Notebook: a two-helix minibinder on phosphoglycerate mutase

The surface patch studied here asks for two kinds of chemistry at once. One part is a run of acidic side chains, which calls for positive charge. Beside it lie exposed aromatic rings and a proline, which call for packing, and further along there are basic residues and open backbone. A small binder has to serve all of these from two helices and the loop between them. The target is phosphoglycerate mutase from Gammaproteobacteria, an enzyme family best known for its role in glycolysis. Structures and binding effects alike are computed here, not measured.

Target sequence: MKQLHLVRHAKSSWEHPELSDHQRPLNGRGRQAAPLVGRAMQAEIEVSGRETPQFFVSTARRARETFDGLSSGWLLLGEQVPNYDDALYTFDEADLINWIAAANDGLDSIALIGHNPAMTELANFLCPMLALSTLPTAGWLWFCFDYDSWDASVQSPGRGRCHTLYTPKSGKLL

Starting binder, 66 residues: SRRREIAERLARAYDDGELPDEETLDKQLEAFARRARRKLAGNEEAARRMEGMSPEEIYLEFAREV

Modelled complex:
Amino acid sequence: MKQLHLVRHAKSSWEHPELSDHQRPLNGRGRQAAPLVGRAMQAEIEVSGRETPQFFVSTARRARETFDGLSSGWLLLGEQVPNYDDALYTFDEADLINWIAAANDGLDSIALIGHNPAMTELANFLCPMLALSTLPTAGWLWFCFDYDSWDASVQSPGRGRCHTLYTPKSGKLL
Amino acid sequence: SRRREIAERLARAYDDGELPDEETLDKQLEAFARRARRKLAGNEEAARRMEGMSPEEIYLEFAREV
């Protein structure tokens, strides 16, 4: 069984117009929200008895900072070193699907930190019944797949079951 | 302008109400255009029309269908 966690980076700042998009940091709200996501993920994964995911994170500064905040709220994650990957800095869900299809099948649980609209569109590809209008910043989705490979899990739409949807504003919604 | 209108629509749909900068807007529109071409590939009329359109034109024409 493969498990995929999707996290949209936390809320970012536009107070620094001299910075490129890639360099844009979190704002104050985003820095407050990221630890809450970490606590929520730890709590739900512990209740389920499932393994801690390996994190793969967009190289954008706001995604890196989201991981830092998330890990501070997830004490049992400890000192995991995330994998930063430029391929996750994308707005196109096709790039994420290709990335997942090529993921190491030795990893049964993966977490991605990335960007909209790619994250929202990916969620609806995996589980069309969600009919998600938008994944909010710092929103977390947890999918399960009844497949032994990542390629098979994303080969066609509708192969994911959504276990959890969490947002900092509303809490757990599934 | 059309471009500002598109940026406002995208901000409402995907980015918590904050407008993207020009570089980000370009990347989002290119991603949308690729998505539209994939989702509407089976519609011969739509596919033919998109051949001559910019990413901005594709968004304005097909955002409701995609």
């Amino acid at each position: 069984m493969k498990q995929l966690h999707l996290v949209r980076h936390a809320k970012s700042s536009w107070e620094h117009p001299e910075l490129s998009d890639h360099q844009r940091p979190l704002n104050g709200r985003g820095r407050q929200a990221a630890p809450l996501v970490g606590r929520a993920m730890q709590a739900e994964i512990e209740v389920s008895g499932r393994e801690t995911p390996q994190f793969f994170v967009s190289t954008a500064r706001r995604a890196r900072e989201t991981f830092d905040g998330l890990s501070s709220g997830w004490l049992l994650l400890g000192e995991q070193v995330p994998n930063y990957d430029d391929a996750l800095y994308t707005f196109d869900e096709a790039d994420l699907i290709n990335w997942i299809a090529a993921a190491n099948d030795g990893l049964d649980s993966i977490a991605l930190i990335g960007h909209n609209p790619a994250m929202t569109e990916l969620a609806n590809f995996l589980c069309p019944m969600l009919a998600l209008s938008t994944l909010p910043t710092a929103g977390w989705l947890w999918f399960c797949f009844d497949y032994d490979s990542w390629d098979a899990s994303v080969q066609s739409p509708g192969r994911g079951r959504c276990h959890t949807l969490y947002t900092p504003k509303s809490g757990k919604l599934l | 302008s059309r471009r500002r209108e598109i940026a406002e629509r995208l901000a409402r749909a995907y980015d918590d109400g904050e407008l993207p900068d020009e570089e980000t807007l370009d990347k989002q529109l290119e991603a949308f255009a690729r998505r539209a071409r994939r989702k509407l590939a089976g519609n011969e009329e739509a596919a033919r029309r998109m051949e001559g359109m910019s990413p901005e034109e594709i968004y304005l024409e097909f955002a409701r269908e995609v």

On the target, the acidic part is D92, E93 and E121, the packing surfaces are W14, F91 and P117, and the basic residues include R8 and K11. In the starting binder, helix 2 carries R34, R35, R38 and K39 towards the acids, while K27, Q28 and A31 pack on F91. Helix 1 brings Y14 against P117, and the loop sets E18 on W14. Each round below changes the template, the best design so far.

The first round combines Y14L at the end of helix 1 with R34K and R38K on helix 2. Together they are predicted to impair binding severely, and the template stays. Binder Y14 had packed on target P117, R34 had paired with D92, and R38 with D92 and E93. The variant has no dependable modelled placement, so its new contacts cannot be read. Both lysines keep their positive charge, so the loss may owe something to leucine lacking tyrosine's ring and hydroxyl.

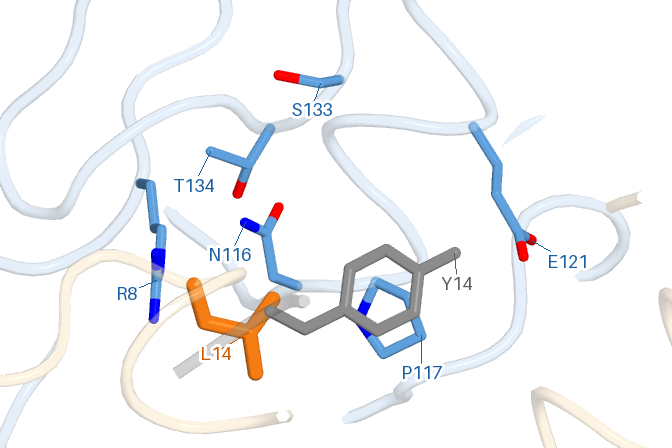
Y14L on the binder, with the old side chain gray, the new one orange, and target residues including R8 and P117 blue. Dashes in these pictures mark polar contacts in a single prediction; the text counts only contacts that most of the models share.

Next come D15G in the loop and K27V and R35Y on helix 2. The trio is a far poorer predicted binder, and the template is kept. Binder R35 had been the busiest of the three: its side chain hydrogen-bonds to the backbone of target F91, packs on E93 and E121, and forms a salt bridge with E93. K27 packed on F91, and D15 made only slight contact with R8 and W14. The model cannot place the variant reliably. Tyrosine's lack of a positive charge to answer E93 is one likely factor.

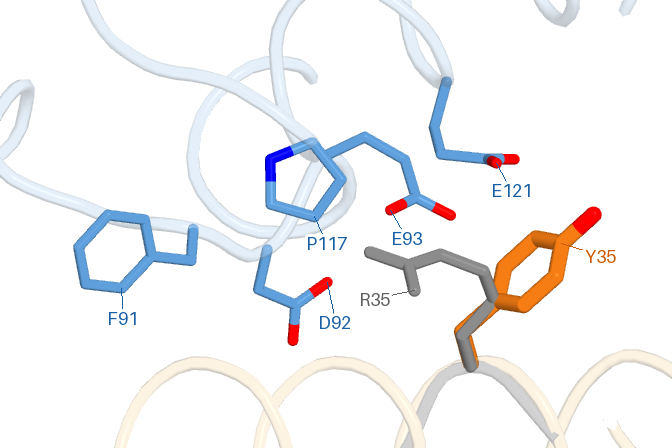
R35Y laid onto the earlier design's pose, near target F91, E93 and E121.

The following round pairs A13R on helix 1 with D21E in the loop. Predicted affinity rises by a large margin, and this design becomes the template. Alanine 13 had offered only a backbone hydrogen bond to target T134. Arginine keeps that bond, and its side chain adds a salt bridge with E121 and a hydrogen bond to the backbone of S133. Binder E21 now packs on W14 and P17, where the aspartate made slight contact with the target's own D21. Arginine's reach and charge probably help beside E121, though the two substitutions were not separated.

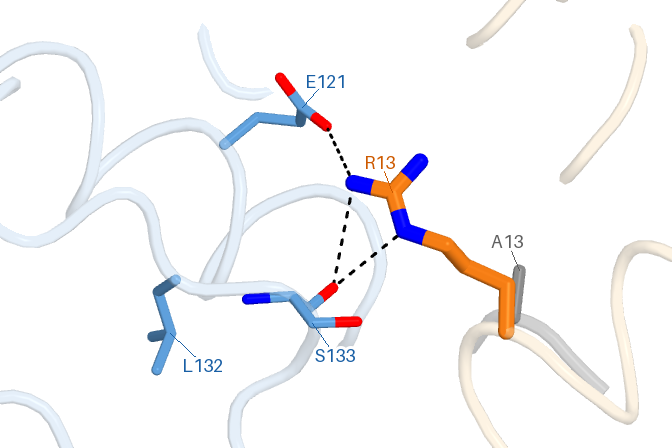
A13R on the binder, with target E121, L132 and S133.

E21V and R35M are then made in the new template. The pair is predicted to impair binding badly, so neither is carried forward. Valine 21 still packs on target W14, but exchanges P17 for D21. Methionine 35 still packs on E93 and E121, yet the salt bridges arginine made with both are gone. Binder E18 gains hydrogen bonds to S12 while losing its salt bridge with K11. The likeliest weakness is that methionine fills space beside two acids without answering their charge.

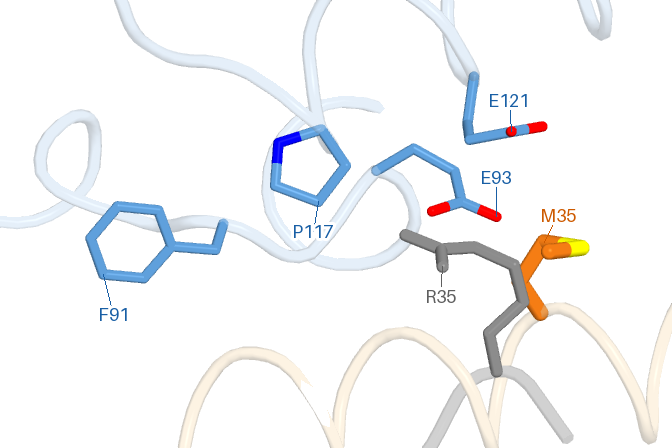
R35M on the binder, with target F91, E93, P117 and E121.

Another round tries E21L, E23Y and R35S. By prediction this is a much weaker binder, and the template does not change. Binder E23 had hydrogen-bonded through its side chain to the backbone of target D21, E21 had packed on W14 and P17, and R35 had paired with E93 and E121. No trustworthy arrangement emerges for the variant. Serine is short and uncharged, so it presumably cannot replace arginine between those acids; the shares of the other two changes are unknown.

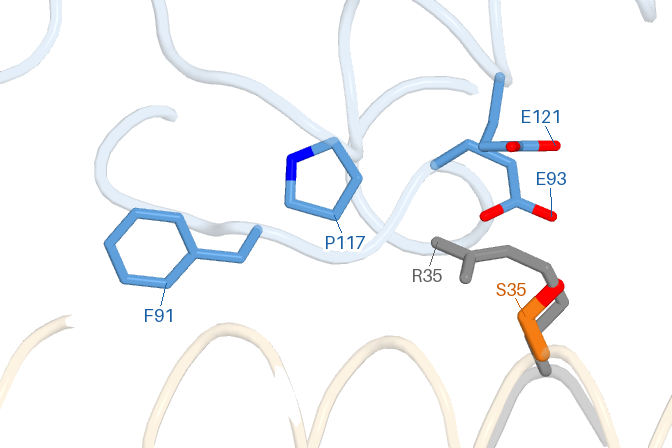
R35S on the binder, with target F91, E93, P117 and E121.

R12E on helix 1 is now combined with K27R and Q28L on helix 2. The set is a better predicted binder, a plain gain, and becomes the template. Position 12 has no lasting contact with the target before or after. Arginine 27 packs on Y89 and F91 and hydrogen-bonds to the backbone of Y89, while leucine 28 packs on P117 as well as F91. The binder also settles slightly differently: Y14 moves from P117 to W14, R13 now packs on P117, and salt bridges from D15 to R8 and from E18 to K11 are lost. Leucine's greasier side chain may suit the F91 and P117 surface, but the gain belongs to the set.

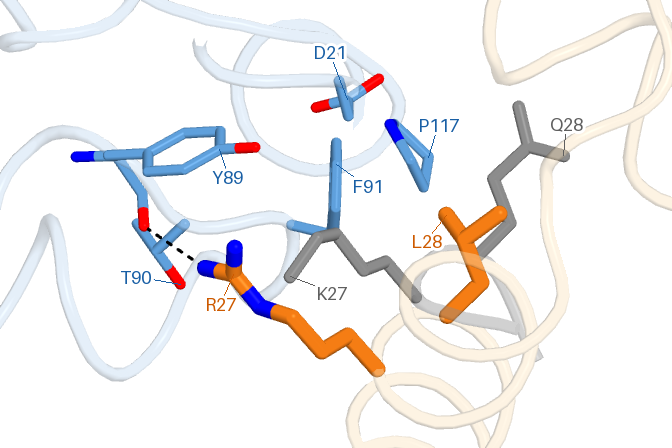
K27R and Q28L on the binder, with target D21, Y89, F91 and P117.

R13Q and R34Y go in together. Predicted affinity falls sharply, and both are dropped. Binder R13 had packed on P117 and E121 and paired with E121; glutamine 13 retains only a backbone hydrogen bond to R8. Tyrosine 34 gives up the salt bridge with D92, packing instead on target D21 and F91 and hydrogen-bonding to Y89. The whole binder sits differently. Removing two positive charges from an acidic surface is a plausible cause, and the new tyrosine contacts do not make up for it.

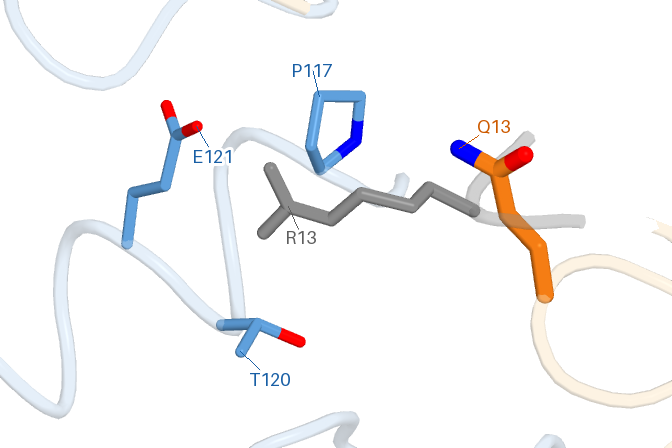
R13Q on the binder, with target P117, T120 and E121.

This round holds E18K and L19I in the loop and K39V on helix 2. Binding is predicted to be worse, plainly though not drastically, and the template stands. Lysine 18 still packs on W14, and isoleucine 19 grazes W14 much as leucine did. Valine 39 has no lasting contact where lysine had a salt bridge with E121. Elsewhere, R35 loses its hydrogen bond to the backbone of F91, while D15 gains a salt bridge with R24. The missing charge at 39 is a reasonable suspect, not an isolated cause.

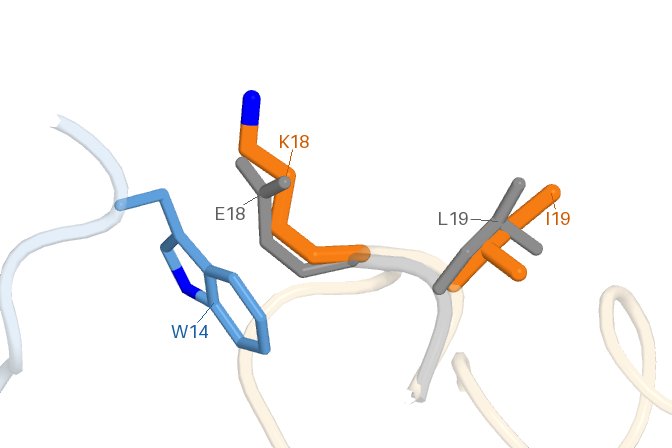
E18K and L19I in the binder's loop, with target W14.

E18S and L28A follow. The pair is predicted to impair binding strongly and is not kept. Serine 18 still packs on W14, but alanine 28 only grazes F91 and no longer reaches P117. Around them, R13 loses its packing on P117 and E121, and Y14 swings from W14 back to P117. Alanine is probably too small to cover the surface that leucine 28 covered.

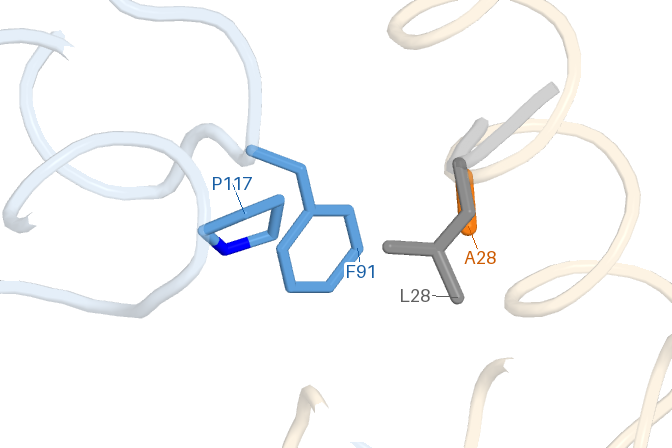
L28A on the binder, with target F91 and P117.

L28A returns, this time with R34K. Again the result is a far poorer predicted binder, and the template is untouched. Leucine 28 had packed on F91 and P117, and R34 had packed on and paired with D92. The modelled complex is too uncertain to show what replaces those contacts. Lysine retains the charge, so lost packing at 28 is the easier explanation, but the contacts cannot confirm it.

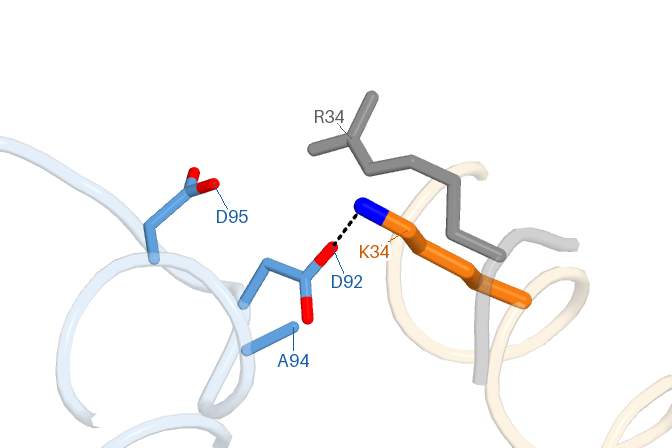
R34K on the binder, with target D92, A94 and D95.

D15H, E21K and R35K are changed at once. Predicted affinity drops heavily, and all three are set aside. Histidine 15 still packs on W14 but loses the hydrogen bond aspartate made to it. Lysine 21 hydrogen-bonds to the backbone of target P17 and L19 instead of D21. Lysine 35 keeps the salt bridge with E121, but the one with E93 and the hydrogen bond to the backbone of F91 disappear. Lysine has fewer hydrogen-bonding groups than arginine, which may be why charge alone is not enough here.

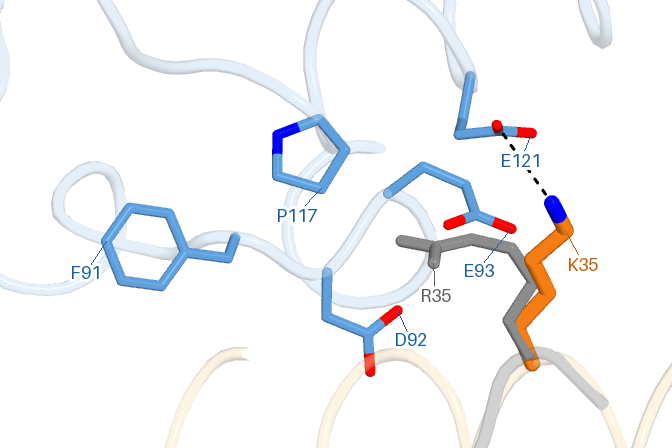
R35K on the binder, with target F91, E93 and E121.

Now E21Q is joined by R34Y. The two together are predicted to bind much less well, leaving the template in place. Binder E21 had hydrogen-bonded to the backbone of target D21, and R34 had held D92 in a salt bridge. The variant's position is unresolved. Tyrosine cannot supply the positive charge that faced D92, a likely cost, while the effect of glutamine, similar in size to glutamate but neutral, stays unknown.

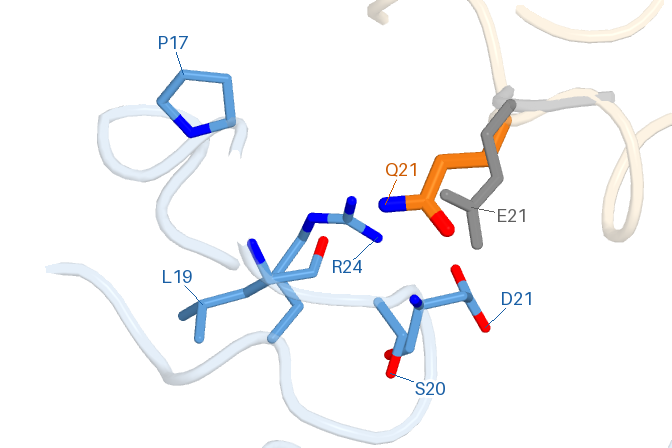
E21Q laid onto the earlier design's pose, near target P17, L19 and D21.

R35M and R38T come next, both on helix 2. Binding is predicted to suffer greatly, and the template holds. Arginine 35 had paired with E93 and E121, and arginine 38 with D92 and E93 while packing on A94. No settled interface is predicted with the replacements. Both are uncharged, so the acidic patch probably loses much of its counterweight.

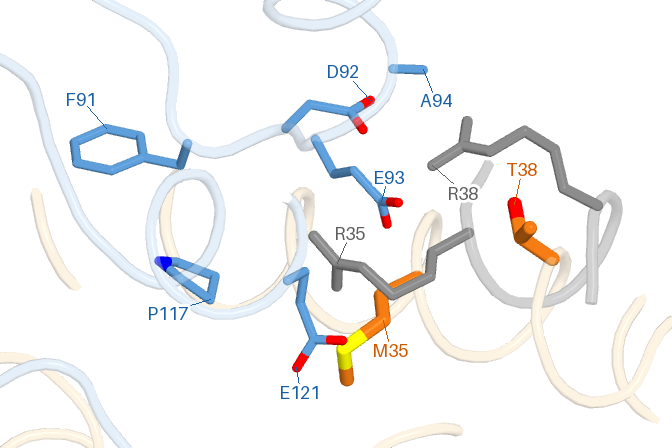
R35M and R38T on the binder, with target D92, E93, A94 and E121.

D15N, R27Y and L28F make up this round. The combination is a far weaker predicted binder and goes no further. Aspartate 15 had packed on and hydrogen-bonded to W14, R27 had held the backbone of Y89, and L28 had lain on F91 and P117. The prediction gives no firm geometry for the variant. Phenylalanine may be too bulky for leucine's place, but nothing here separates the three changes.

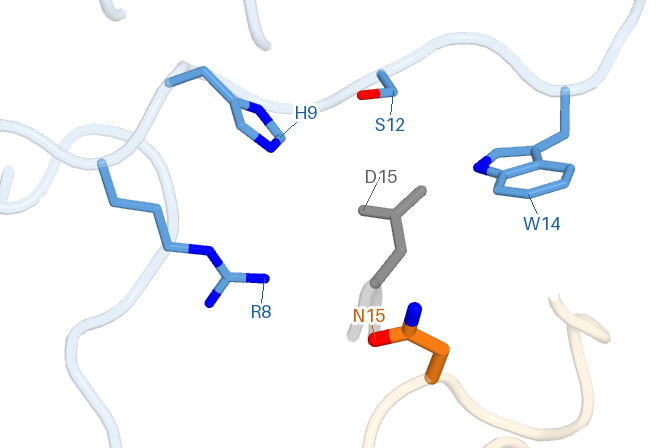
D15N laid onto the earlier design's pose, near target R8, H9, S12 and W14.

The template then takes R13V, L28M and R38Q. Predicted affinity falls a long way, and none is retained. Arginine 13 had paired with E121 and arginine 38 with D92 and E93; leucine 28 had packed on F91 and P117. Where the new side chains would sit is unclear. Losing two positive charges opposite acids is the simplest likely reason, with methionine's part undetermined.

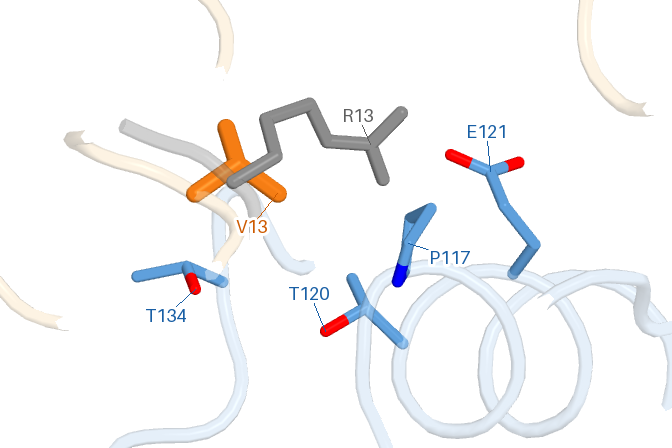
R13V on the binder, with target P117, T120, E121 and T134.

L28V and R34I are tested as a pair. They are predicted to impair binding by a large amount, and the template remains. Leucine 28 had covered F91 and P117, and arginine 34 had paired with D92. The variant yields no reliable contacts. Isoleucine is uncharged and so a poor expected partner for D92; valine, smaller than leucine, may or may not add to the loss.

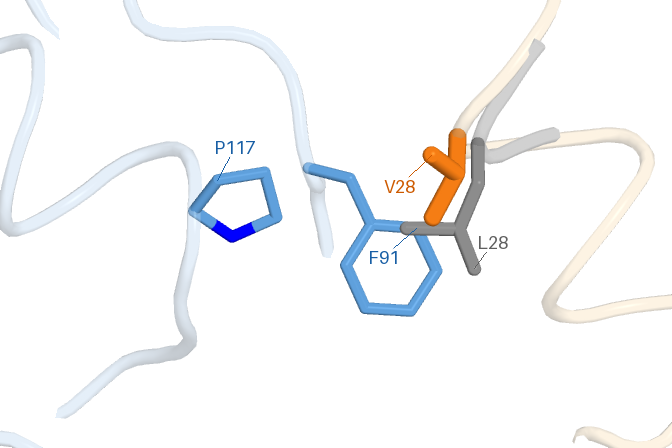
L28V laid onto the earlier design's pose, near target F91 and P117.

Y14F, R27W and R35N enter together. The outcome is a much poorer predicted binder, and the template is retained. Tyrosine 14 had packed on W14, D21 and F91 of the target and hydrogen-bonded to D21 and R24. Arginine 27 had held the backbone of Y89, and arginine 35 had bridged E93 and E121. The model offers no convincing replacement interface. Phenylalanine keeps the ring but lacks the hydroxyl, so lost hydrogen bonding may contribute alongside the two lost charges.

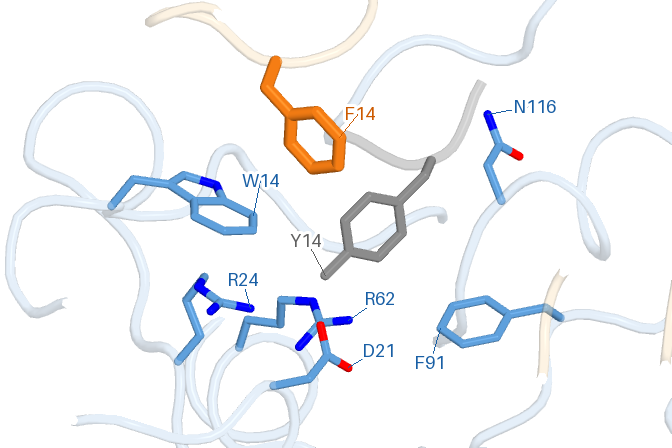
Y14F laid onto the earlier design's pose, near target W14, D21, R24 and F91.

R13H, R34H and R35Y replace three arginines at once. Predicted binding is far worse, and the template is unchanged. Those arginines had paired with E121, with D92, and with E93 and E121, in that order. The variant cannot be placed with any assurance. Histidine is mostly neutral near neutral pH and tyrosine is uncharged, so the acids are probably left poorly matched.

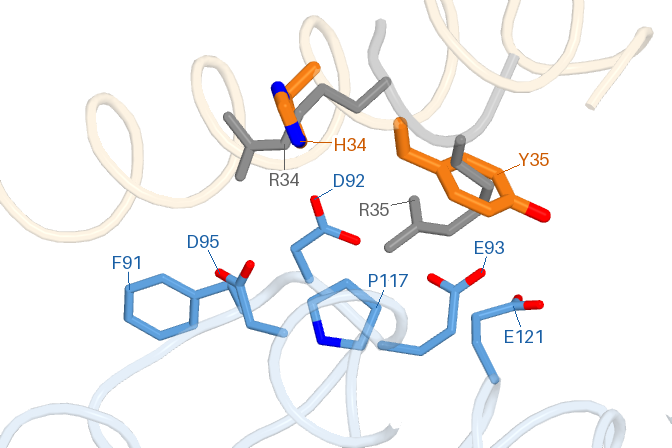
R34H and R35Y on the binder, with target D92, E93 and E121.

Y14E on helix 1 is paired with R38G on helix 2. This too is predicted to be much the poorer binder, and the template is not replaced. Tyrosine 14 had joined ring packing on W14 and F91 to hydrogen bonds with D21 and R24; arginine 38 had paired with D92 and E93. No believable docking results. Glutamate has no ring to lay against W14 and F91, and glycine has no side chain at all, so both may cost binding.

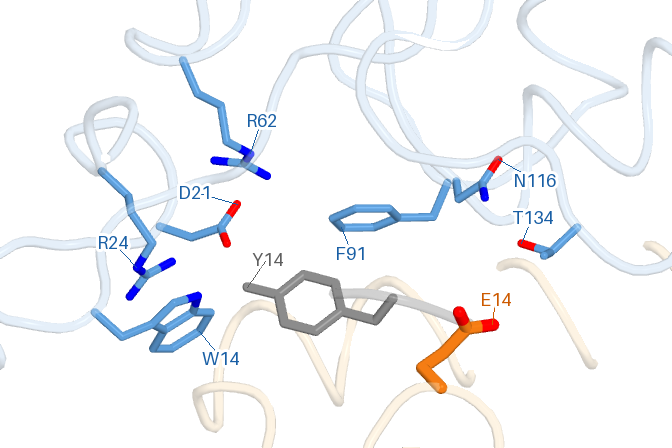
Y14E laid onto the earlier design's pose, near target W14, D21, R24 and F91.

The best design is therefore the one carrying A13R, D21E, R12E, K27R and Q28L. It is predicted to bind far better than the starting binder, with a confidently modelled interface.

Final binder: SRRREIAERLAERYDDGELPEEETLDRLLEAFARRARRKLAGNEEAARRMEGMSPEEIYLEFAREV

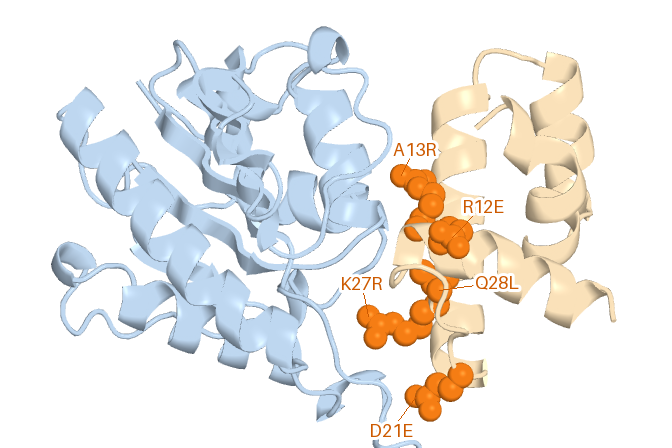
The whole final complex, target pale blue and binder pale orange, with the side chains that differ from the start as orange spheres.

What the predictions favor is a binder that meets the acids with arginine and the neighboring rings with well-sized packing. On helix 2, R34, R35 and R38 face D92, E93 and E121. Every replacement tried at these positions sits in a much poorer predicted design, including lysine at each, so keeping arginine is the safer choice, although none was changed alone. K39 adds a charge for E121, and valine there came with a plain predicted loss. On helix 1, R13 also serves E121; glutamine, valine and histidine all appeared in far weaker predicted designs.

Position 28 wants a medium-sized greasy side chain over F91 and P117. Leucine came with a gain, while alanine, valine, methionine and phenylalanine came with large losses, always beside other changes. Position 27 did best as arginine, which packs on Y89 and F91 and holds the backbone of Y89. Position 14 favors tyrosine, which offers both a ring and a hydroxyl; leucine, phenylalanine and glutamate each featured in a large predicted loss.

In the loop, aspartate at 15 and glutamate at 21 are the best-supported choices, for their contacts with W14 and the backbone of D21. The evidence at 18 is thinner, since lysine and serine both kept the packing on W14. The main things to avoid are uncharged side chains facing the acidic patch and a poorly sized one over F91 and P117. Because the substitutions were made in groups, these remain preferences of the predictions, not proven single-residue effects.